# Designing a nanobody against a clostridial acetyltransferase

A phenylalanine ends the chain of this acetyltransferase from Clostridia, offering a binder both an aromatic ring and an exposed backbone. The binder here is a 116-residue nanobody. All structures are computed rather than measured, and each mutation's effect is inferred from how a predictive model rates the interface.

Target, possibly one domain of the protein: MSLVIRKIEENDYKDVEILTREAFWNVYKPGCCEHLVVNNIHKDKKSIEDLELVALYDNKIIGHIVCTKGQVKGVDNETFITFGPLSIMPEFQGNGIGSKLISISLQKATRLGYSAVLITGDDNYYTRFGFEPASKYGIHMEGIPVEDEAPFFMVKVLKEGALDNINGYYVFDDCYNVSDDEVDEFDKEFTPKVKEVREGQLF

Starting nanobody: QVQLQESGGGLVQPGGSLRLSCAASGDIGSLKIIGWYRQSPGKQRELVATIARIVGTNHVYSVKGRFTISRENAKNAWYLQMNSLKPEDTGVYYCHAFTIYRSESWGQGTQVTVSS

In silico complex, binder last:
Amino acid sequence: MSLVIRKIEENDYKDVEILTREAFWNVYKPGCCEHLVVNNIHKDKKSIEDLELVALYDNKIIGHIVCTKGQVKGVDNETFITFGPLSIMPEFQGNGIGSKLISISLQKATRLGYSAVLITGDDNYYTRFGFEPASKYGIHMEGIPVEDEAPFFMVKVLKEGALDNINGYYVFDDCYNVSDDEVDEFDKEFTPKVKEVREGQLF
Amino acid sequence: QVQLQESGGGLVQPGGSLRLSCAASGDIGSLKIIGWYRQSPGKQRELVATIARIVGTNHVYSVKGRFTISRENAKNAWYLQMNSLKPEDTGVYYCHAFTIYRSESWGQGTQVTVSS
Repeated sequence: MSLVIRKIEENDYKDVEILTREAFWNVYKPGCCEHLVVNNIHKDKKSIEDLELVALYDNKIIGHIVCTKGQVKGVDNETFITFGPLSIMPEFQGNGIGSKLISISLQKATRLGYSAVLITGDDNYYTRFGFEPASKYGIHMEGIPVEDEAPFFMVKVLKEGALDNINGYYVFDDCYNVSDDEVDEFDKEFTPKVKEVREGQLF
Repeated sequence: QVQLQESGGGLVQPGGSLRLSCAASGDIGSLKIIGWYRQSPGKQRELVATIARIVGTNHVYSVKGRFTISRENAKNAWYLQMNSLKPEDTGVYYCHAFTIYRSESWGQGTQVTVSS
């Protein structure tokens, strides 16, 4: 069976939450929070639907990318977007599926007239897609001191000149802000998994 | 809604080490970015180190390689290990927290004095 990439459908939402939980479990903390982020994005209708994609193998969802709108403080437009989470089922990682989802979403974002994409993530991975530190453009993440170069916070310009005369703090949609208590309560809806403390986790 | 209390400051000779502690209480599950700042005599408060938990990554930053921030998950506390201390490191050290609700909390500060 071949890989299929298509726009997400509402019937996919629970499978995508399960996928996201599998992809992030024990990576950045014991357990994960990203499945609640996805639930919030859908529940609060924050997804840019034309940019939300699933990857299927043998009719099973094994990859997902979602995109939301963000805002540079003091700039009144809706052309700055964030993608994330990006989830690939662990047994399918390392096969270029994530790169394909990113590339298709970036192409679609350009065609739809979005100005720039701002993300957080591993800068060693995302620089291959043309992302670079947002601080180079004078754009900073709220709560991070400007002295911190913050290489994890990156931008890709889609429209020439989009960041000209723009500087300040970028604010992600509130859907990304989840508390530990909210995550623990939401996680009860899923099959129990073992939380593990691993080297490199910060919280 | 988060309360912070520093400890571990004191007098140390040049080249020595100190470990500062920040104890946190209240709405701990809302913490997004934690850190340490300092204020040297006659200067403005400045960044020393941060830890941020961000969707899709974790971030640690320190202004100086001789200073290391860490967090102990089980104790609702974070630390600043300061090695090879110099007289210019003298100042009041503050722990700091930024929450998912965009609120800040500061400790009251702990004095570090590096002097022979």

Numbering is sequential along each chain and follows no antibody scheme. Mutations are always in the binder, and each variant is built on and compared with the best design so far.

## I100T

Q: In CDR3, Ile100 lies against the target's Asn177, Val178 and Ser179. What does threonine do there?

A: The variant is predicted to bind much more weakly. Thr100 reaches only Asn177, and the backbone hydrogen bond between binder Gly29 and target Asp180 disappears. The smaller, more polar side chain probably covers this stretch too poorly.

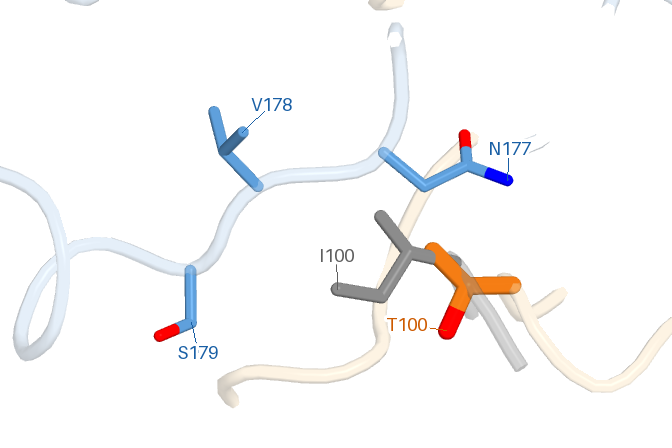
I100T beside target Asn177, Val178 and Ser179, with the old side chain gray, the new one orange and target residues blue. The close-ups each come from a single predicted structure, whose polar contacts are dashed; only those that persist from model to model count as bonds in the text.

## I33Y+G56M

Q: Ile33 in CDR1 rests on target Gly143 and Ile144, while the backbone of Gly56 in CDR2 hydrogen-bonds to target Tyr28. How do two larger residues fare?

A: The pair is predicted to be neutral and is not kept. Tyr33 has the same partners as before. Met56 keeps the bond, adds one to Glu34, and meets Phe24, Gly84, Pro85 and Tyr176. Losses elsewhere, including binder Val60's contact with target Leu202, may offset these gains.

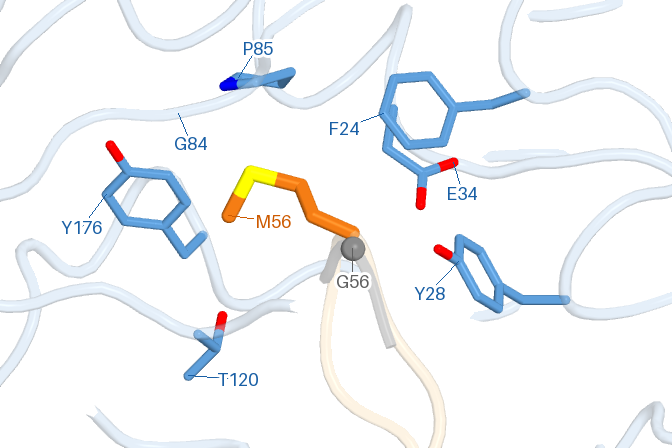
G56M with target Phe24, Tyr28, Glu34 and Tyr176.

## I34P+V55L

Q: Ile34 touches the target's terminal Phe203, and Val55 makes a backbone hydrogen bond to target Thr120. What follows from proline and leucine?

A: The predicted effect is strongly negative, and the model cannot place the binder reliably. Proline lacks a backbone NH and could disrupt the strand leaving CDR1, but neither mutation is tested alone.

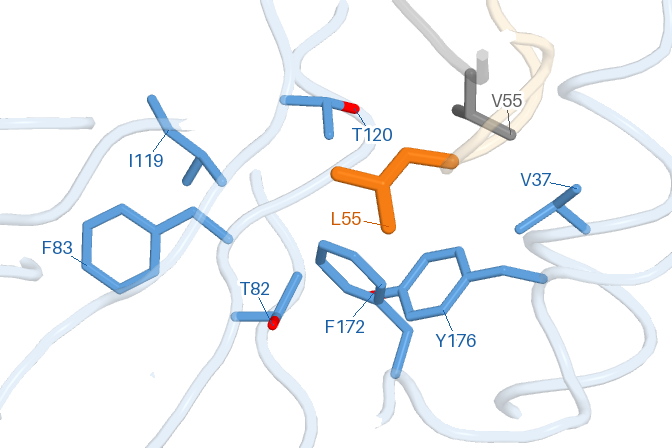
V55L with target Thr82, Thr120, Phe172 and Tyr176.

## I33T+G56T

Q: What if threonine replaces both Ile33, on target Gly143 and Ile144, and Gly56, bonded to target Tyr28?

A: This variant scores below the starting design. Thr33 trades its packing for a hydrogen bond to the Gly143 backbone, and Thr56 retains the Tyr28 bond. Binder Thr57 moves from target Gly121 and Phe152 to Tyr28. Lost nonpolar contact or a distorted CDR2 could be responsible.

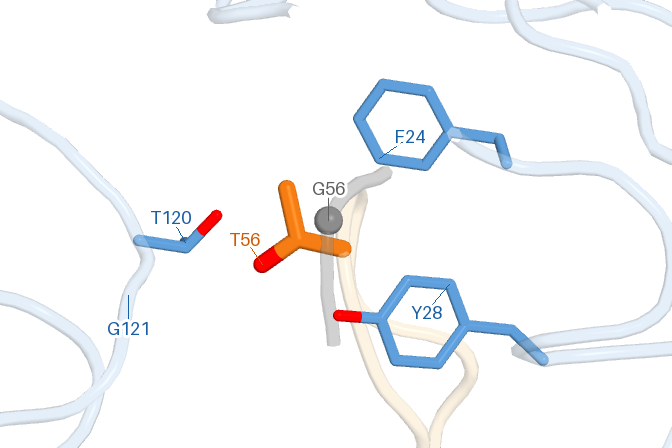
G56T with target Phe24, Tyr28, Thr120 and Gly121.

## I54M+N58H

Q: Ile54 sits against target Thr120, Met141 and Phe152. Asn58 touches target Tyr28 and Leu202 and hydrogen-bonds to the Tyr28 backbone. Do methionine and histidine change things?

A: The score is essentially unchanged, and the starting design stays. Met54 covers the same patch, while His58 keeps its packing and moves its hydrogen bond to the Gly200 backbone. Both look like even exchanges.

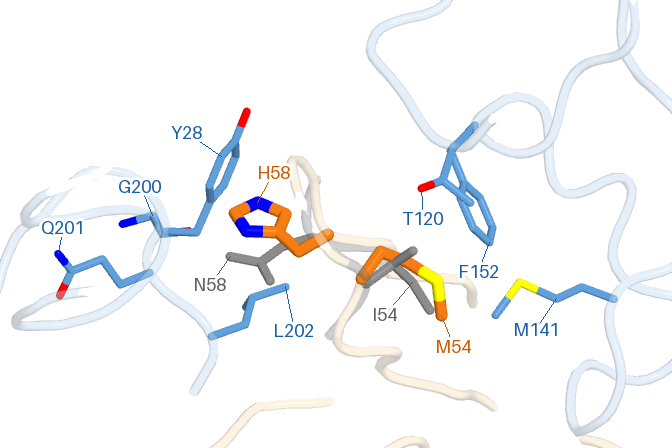
I54M+N58H with target Tyr28, Met141, Phe152, Gly200 and Leu202.

## R53Q+H59Y

Q: Arg53 forms a salt bridge with target Asp180 and touches Phe203, close to the positive Lys29. His59 hydrogen-bonds to target Asp148 and contacts Phe152. How do glutamine and tyrosine compare?

A: Together they are predicted to be highly deleterious, leaving no trustworthy binding arrangement. Glutamine cannot form the salt bridge and tyrosine may crowd its neighbors, but the cause remains unresolved.

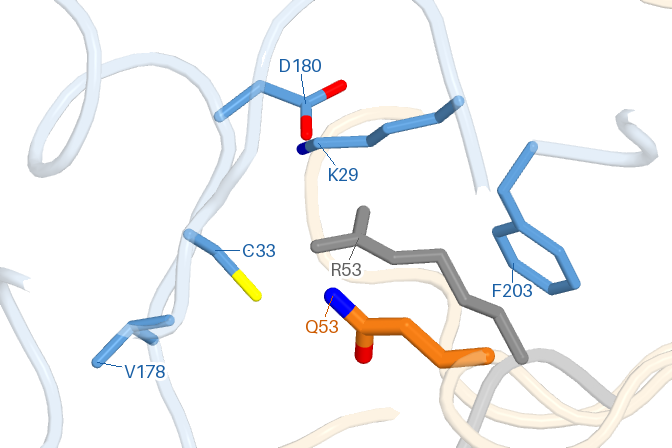
R53Q with target Lys29, Asp180 and Phe203.

## A52L+V55I

Q: Ala52 only grazes target Ile144 and Phe203, and Val55 bonds through its backbone to target Thr120. What comes of enlarging both?

A: The variant is predicted to bind more tightly and becomes the best design so far. The binder shifts, setting Leu52 on Met141 and Phe152, and Ile55 on Thr82, Gly84, Phe172 and Tyr176. Binder Tyr37 also gains target Pro145 and Val146. Added hydrophobic burial probably outweighs the lost hydrogen bonds, though the two mutations share the credit.

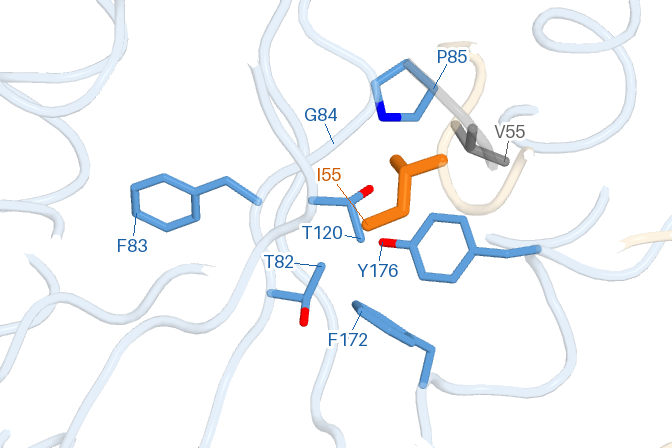
V55I with target Thr82, Gly84, Phe172 and Tyr176.

## L52D

Q: Leu52 now lies on target Met141 and Phe152. Can aspartate, similar in shape, stand in?

A: The variant scores far below the best design so far. Asp52 keeps only Phe152. Placing a carboxylate against a nonpolar patch means shedding water with no compensating partner, a likely source of the penalty.

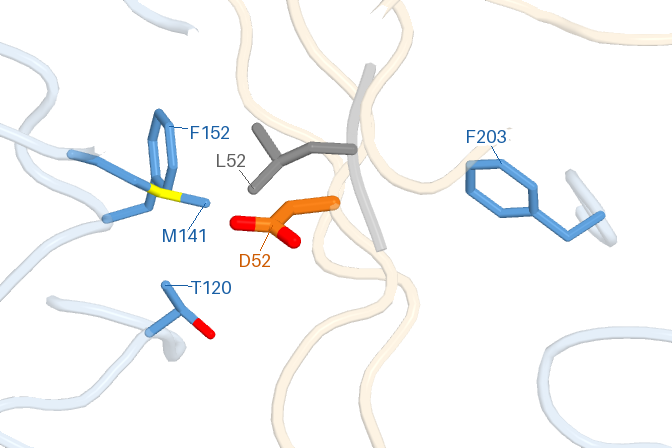
L52D with target Thr120, Met141 and Phe152.

## T57Y

Q: In the shifted complex, Thr57 leans on target Tyr28. What happens with tyrosine?

A: Binding is predicted to be weaker. Tyr57 lies against Gly121 and Asp122 instead, and binder Lys32 loses its hydrogen bond to target Asn177. The ring may be too bulky for threonine's place, unsettling the fit.

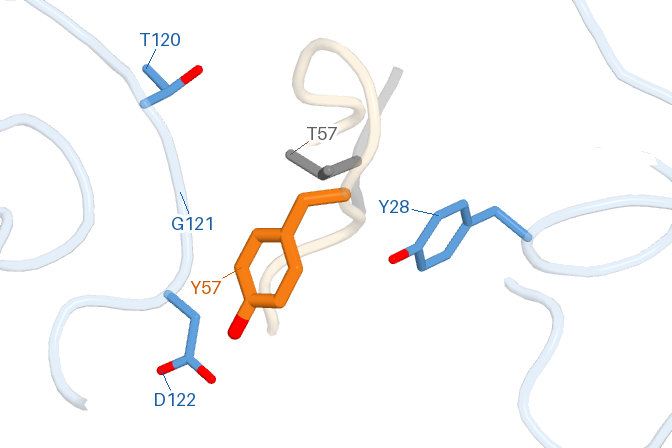
T57Y with target Tyr28, Gly121 and Asp122.

## G56R

Q: Gly56 now just brushes target Phe24, Tyr28 and Glu34. How does arginine do?

A: The predicted effect is sharply negative. Arg56 touches and hydrogen-bonds to Tyr126 but forms no salt bridge. Methionine was tolerated here in an earlier pair, so a poorly compensated charge seems a likelier cause than length alone.

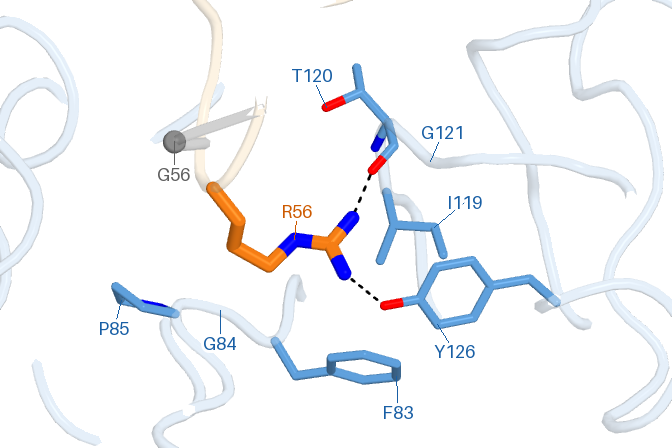
G56R with target Phe83, Pro85, Thr120 and Tyr126.

## N58Q

Q: Asn58 contacts target Tyr28 and Leu202 and bonds to the Tyr28 backbone. What difference does one more methylene make?

A: N58Q is predicted to be beneficial and is carried forward. Gln58 keeps both packing partners, adds Phe203, and hydrogen-bonds to the backbones of Gly200 and Leu202. Its extra reach probably lets the amide secure the target's tail.

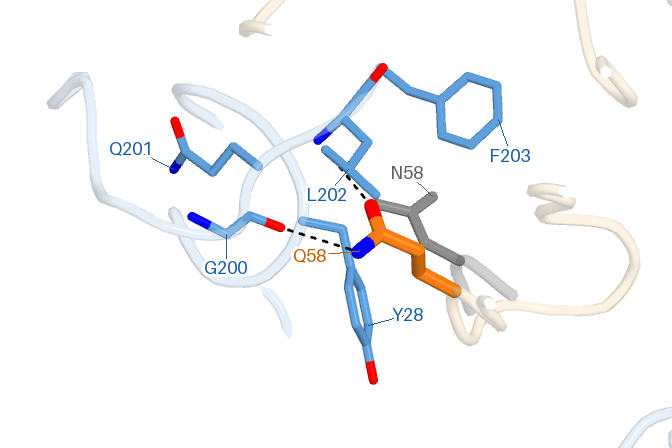
N58Q with target Tyr28, Gly200, Leu202 and Phe203.

## T57G+Y101R

Q: Thr57 rests on target Tyr28, and Tyr101 in CDR3 hardly meets target Ser179. What do glycine and arginine bring?

A: The pair scores below the best design so far. Gly57 only skims Tyr28 and Glu34, and Arg101 finds no stable partner. Binder Ile54 also slips off target Met141 and Phe172. Glycine may loosen CDR2, although arginine could contribute.

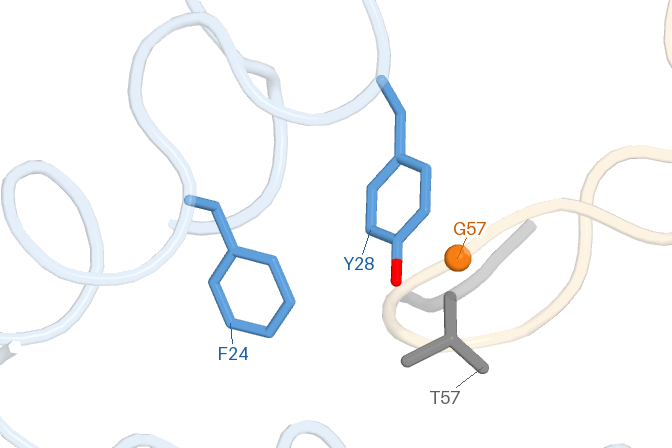
T57G with target Phe24 and Tyr28.

## L52I

Q: At this stage Leu52 contacts target Thr120, Met141 and Phe152. Is its isomer equivalent?

A: Isoleucine is predicted to bind more weakly. It loses Thr120, and neighboring binder Arg53 loses its contact with target Tyr28 and its salt bridge to Glu34. Branching nearer the backbone may disturb the loop, suggesting that shape matters as well as hydrophobicity.

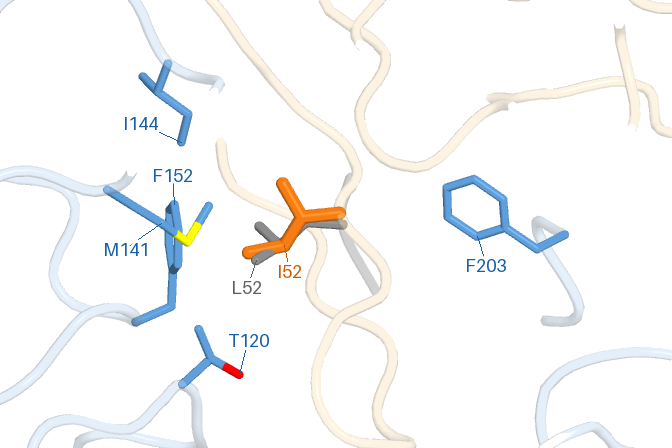
L52I with target Thr120, Met141 and Phe152.

## L52I+T57G

Q: What if Leu52, on target Thr120, Met141 and Phe152, becomes isoleucine while Thr57, on target Tyr28, becomes glycine?

A: The combination is predicted to be deleterious. Ile52 retains only Phe152, Gly57 makes little contact, and binder Arg53 again loses target Tyr28 and Glu34. Any flexibility from glycine apparently fails to make up for isoleucine's fit.

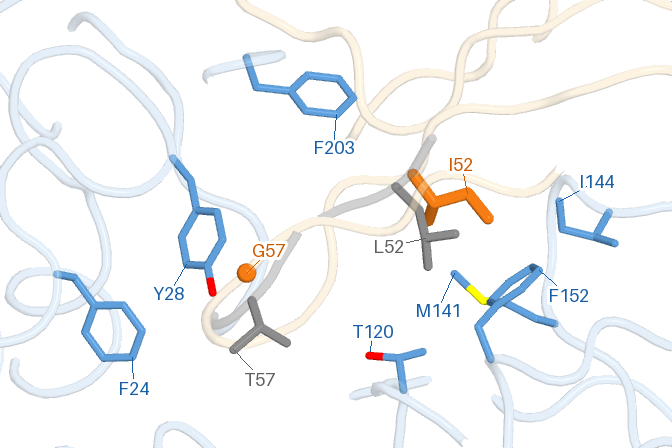
L52I+T57G with target Tyr28, Met141 and Phe152.

## R53N+R102N

Q: Arg53 lies on target Tyr28 and Phe203 and pairs with Glu34, while Arg102 in CDR3 pairs with target Glu142. How does asparagine serve at both?

A: The predicted effect is negative. Asn53 holds only Phe203, and Asn102 scarcely reaches Glu142. The short, neutral side chains give up packing along with the salt bridges, and either loss could matter.

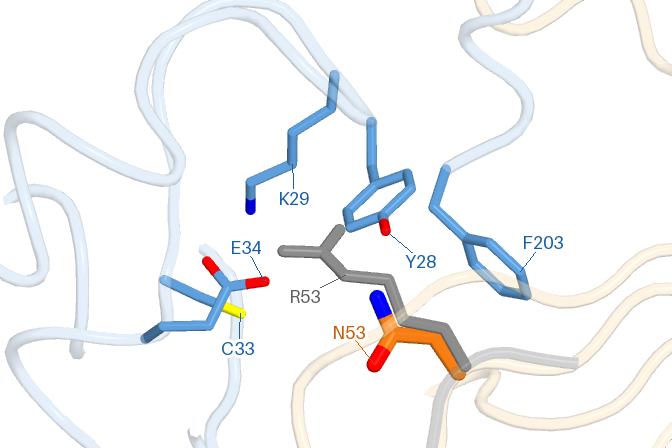
R53N with target Tyr28, Glu34 and Phe203.

## L31S+R53L

Q: Leu31 in CDR1 makes only glancing contact with target Phe203. Arg53 touches that ring and Tyr28 and pairs with target Glu34. What about serine and leucine?

A: The variant scores above the best design so far and replaces it. Ser31 stays marginal, while Leu53 keeps both aromatic partners without the salt bridge. Binder Leu47 gains a backbone hydrogen bond to target Asp148, and binder His59 bonds to the target's Gly121 backbone. Nonpolar packing may matter more than charge at position 53, though serine's contribution is not isolated.

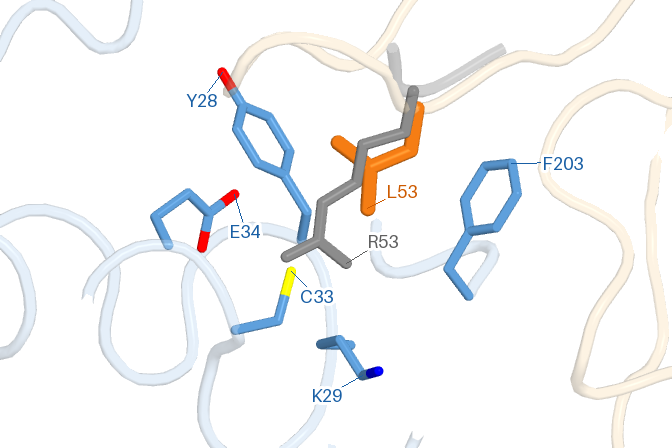
R53L with target Tyr28, Lys29, Glu34 and Phe203.

## I33L+I51L

Q: Ile33 now touches target Gly143, and Ile51 lies against target Leu202 and Phe203. Can leucine replace both?

A: Predicted binding is far weaker. Leu33 adds Met141 and Ile144, but Leu51 loses Phe203, and binder Leu47 loses its bond to target Asp148. The changed branching may misalign the binder, though the contacts do not fully explain so large a drop.

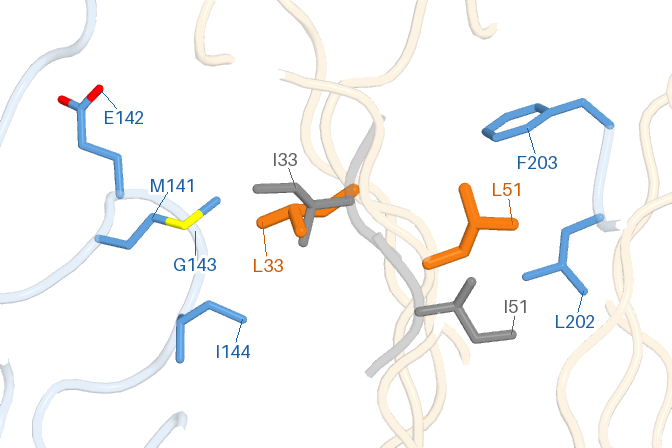
I33L+I51L with target Met141, Gly143, Leu202 and Phe203.

## The resulting design

The overall best carries L31S+A52L+R53L+V55I+N58Q. It has a confidently modelled interface and is predicted to bind far more tightly than the starting nanobody.

Final sequence: QVQLQESGGGLVQPGGSLRLSCAASGDIGSSKIIGWYRQSPGKQRELVATILLIIGTQHVYSVKGRFTISRENAKNAWYLQMNSLKPEDTGVYYCHAFTIYRSESWGQGTQVTVSS

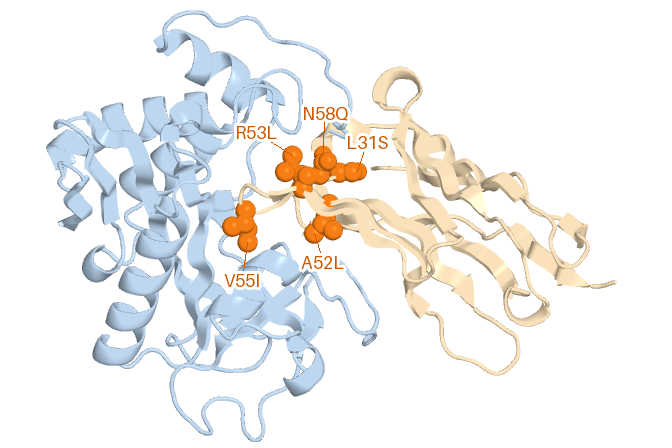
The final complex, with the target pale blue, the binder pale orange and the mutated side chains as orange spheres.

## What this target wants from a binder

The predictions favor a hydrophobic CDR2 with carefully matched shapes. Binder Ile51 and Leu53 meet the target's terminal Phe203, with Leu53 also on Tyr28. Leu52 and Ile54 cover the patch formed by target Thr120, Met141 and Phe152, and Ile55 reaches target Phe172 and Tyr176. Single mutations give the clearest evidence, supporting leucine at 52, glutamine at 58 to bond with the backbone of the target's tail, and isoleucine at 100 beside target Asn177.

Around this core, the modelled interface uses binder Arg71 and Asn73 to hydrogen-bond to the tail, Tyr37 to cover target Pro145 and Val146, and Arg102 to pair with target Glu142 and Asp174.

The predictions disfavor aspartate at 52, arginine at 56, tyrosine at 57 and threonine at 100. Proline at 34 and glycine at 57 are suspect but appear only in pairs. Even swaps between leucine and isoleucine can be costly here, and extra contacts alone do not ensure tighter predicted binding.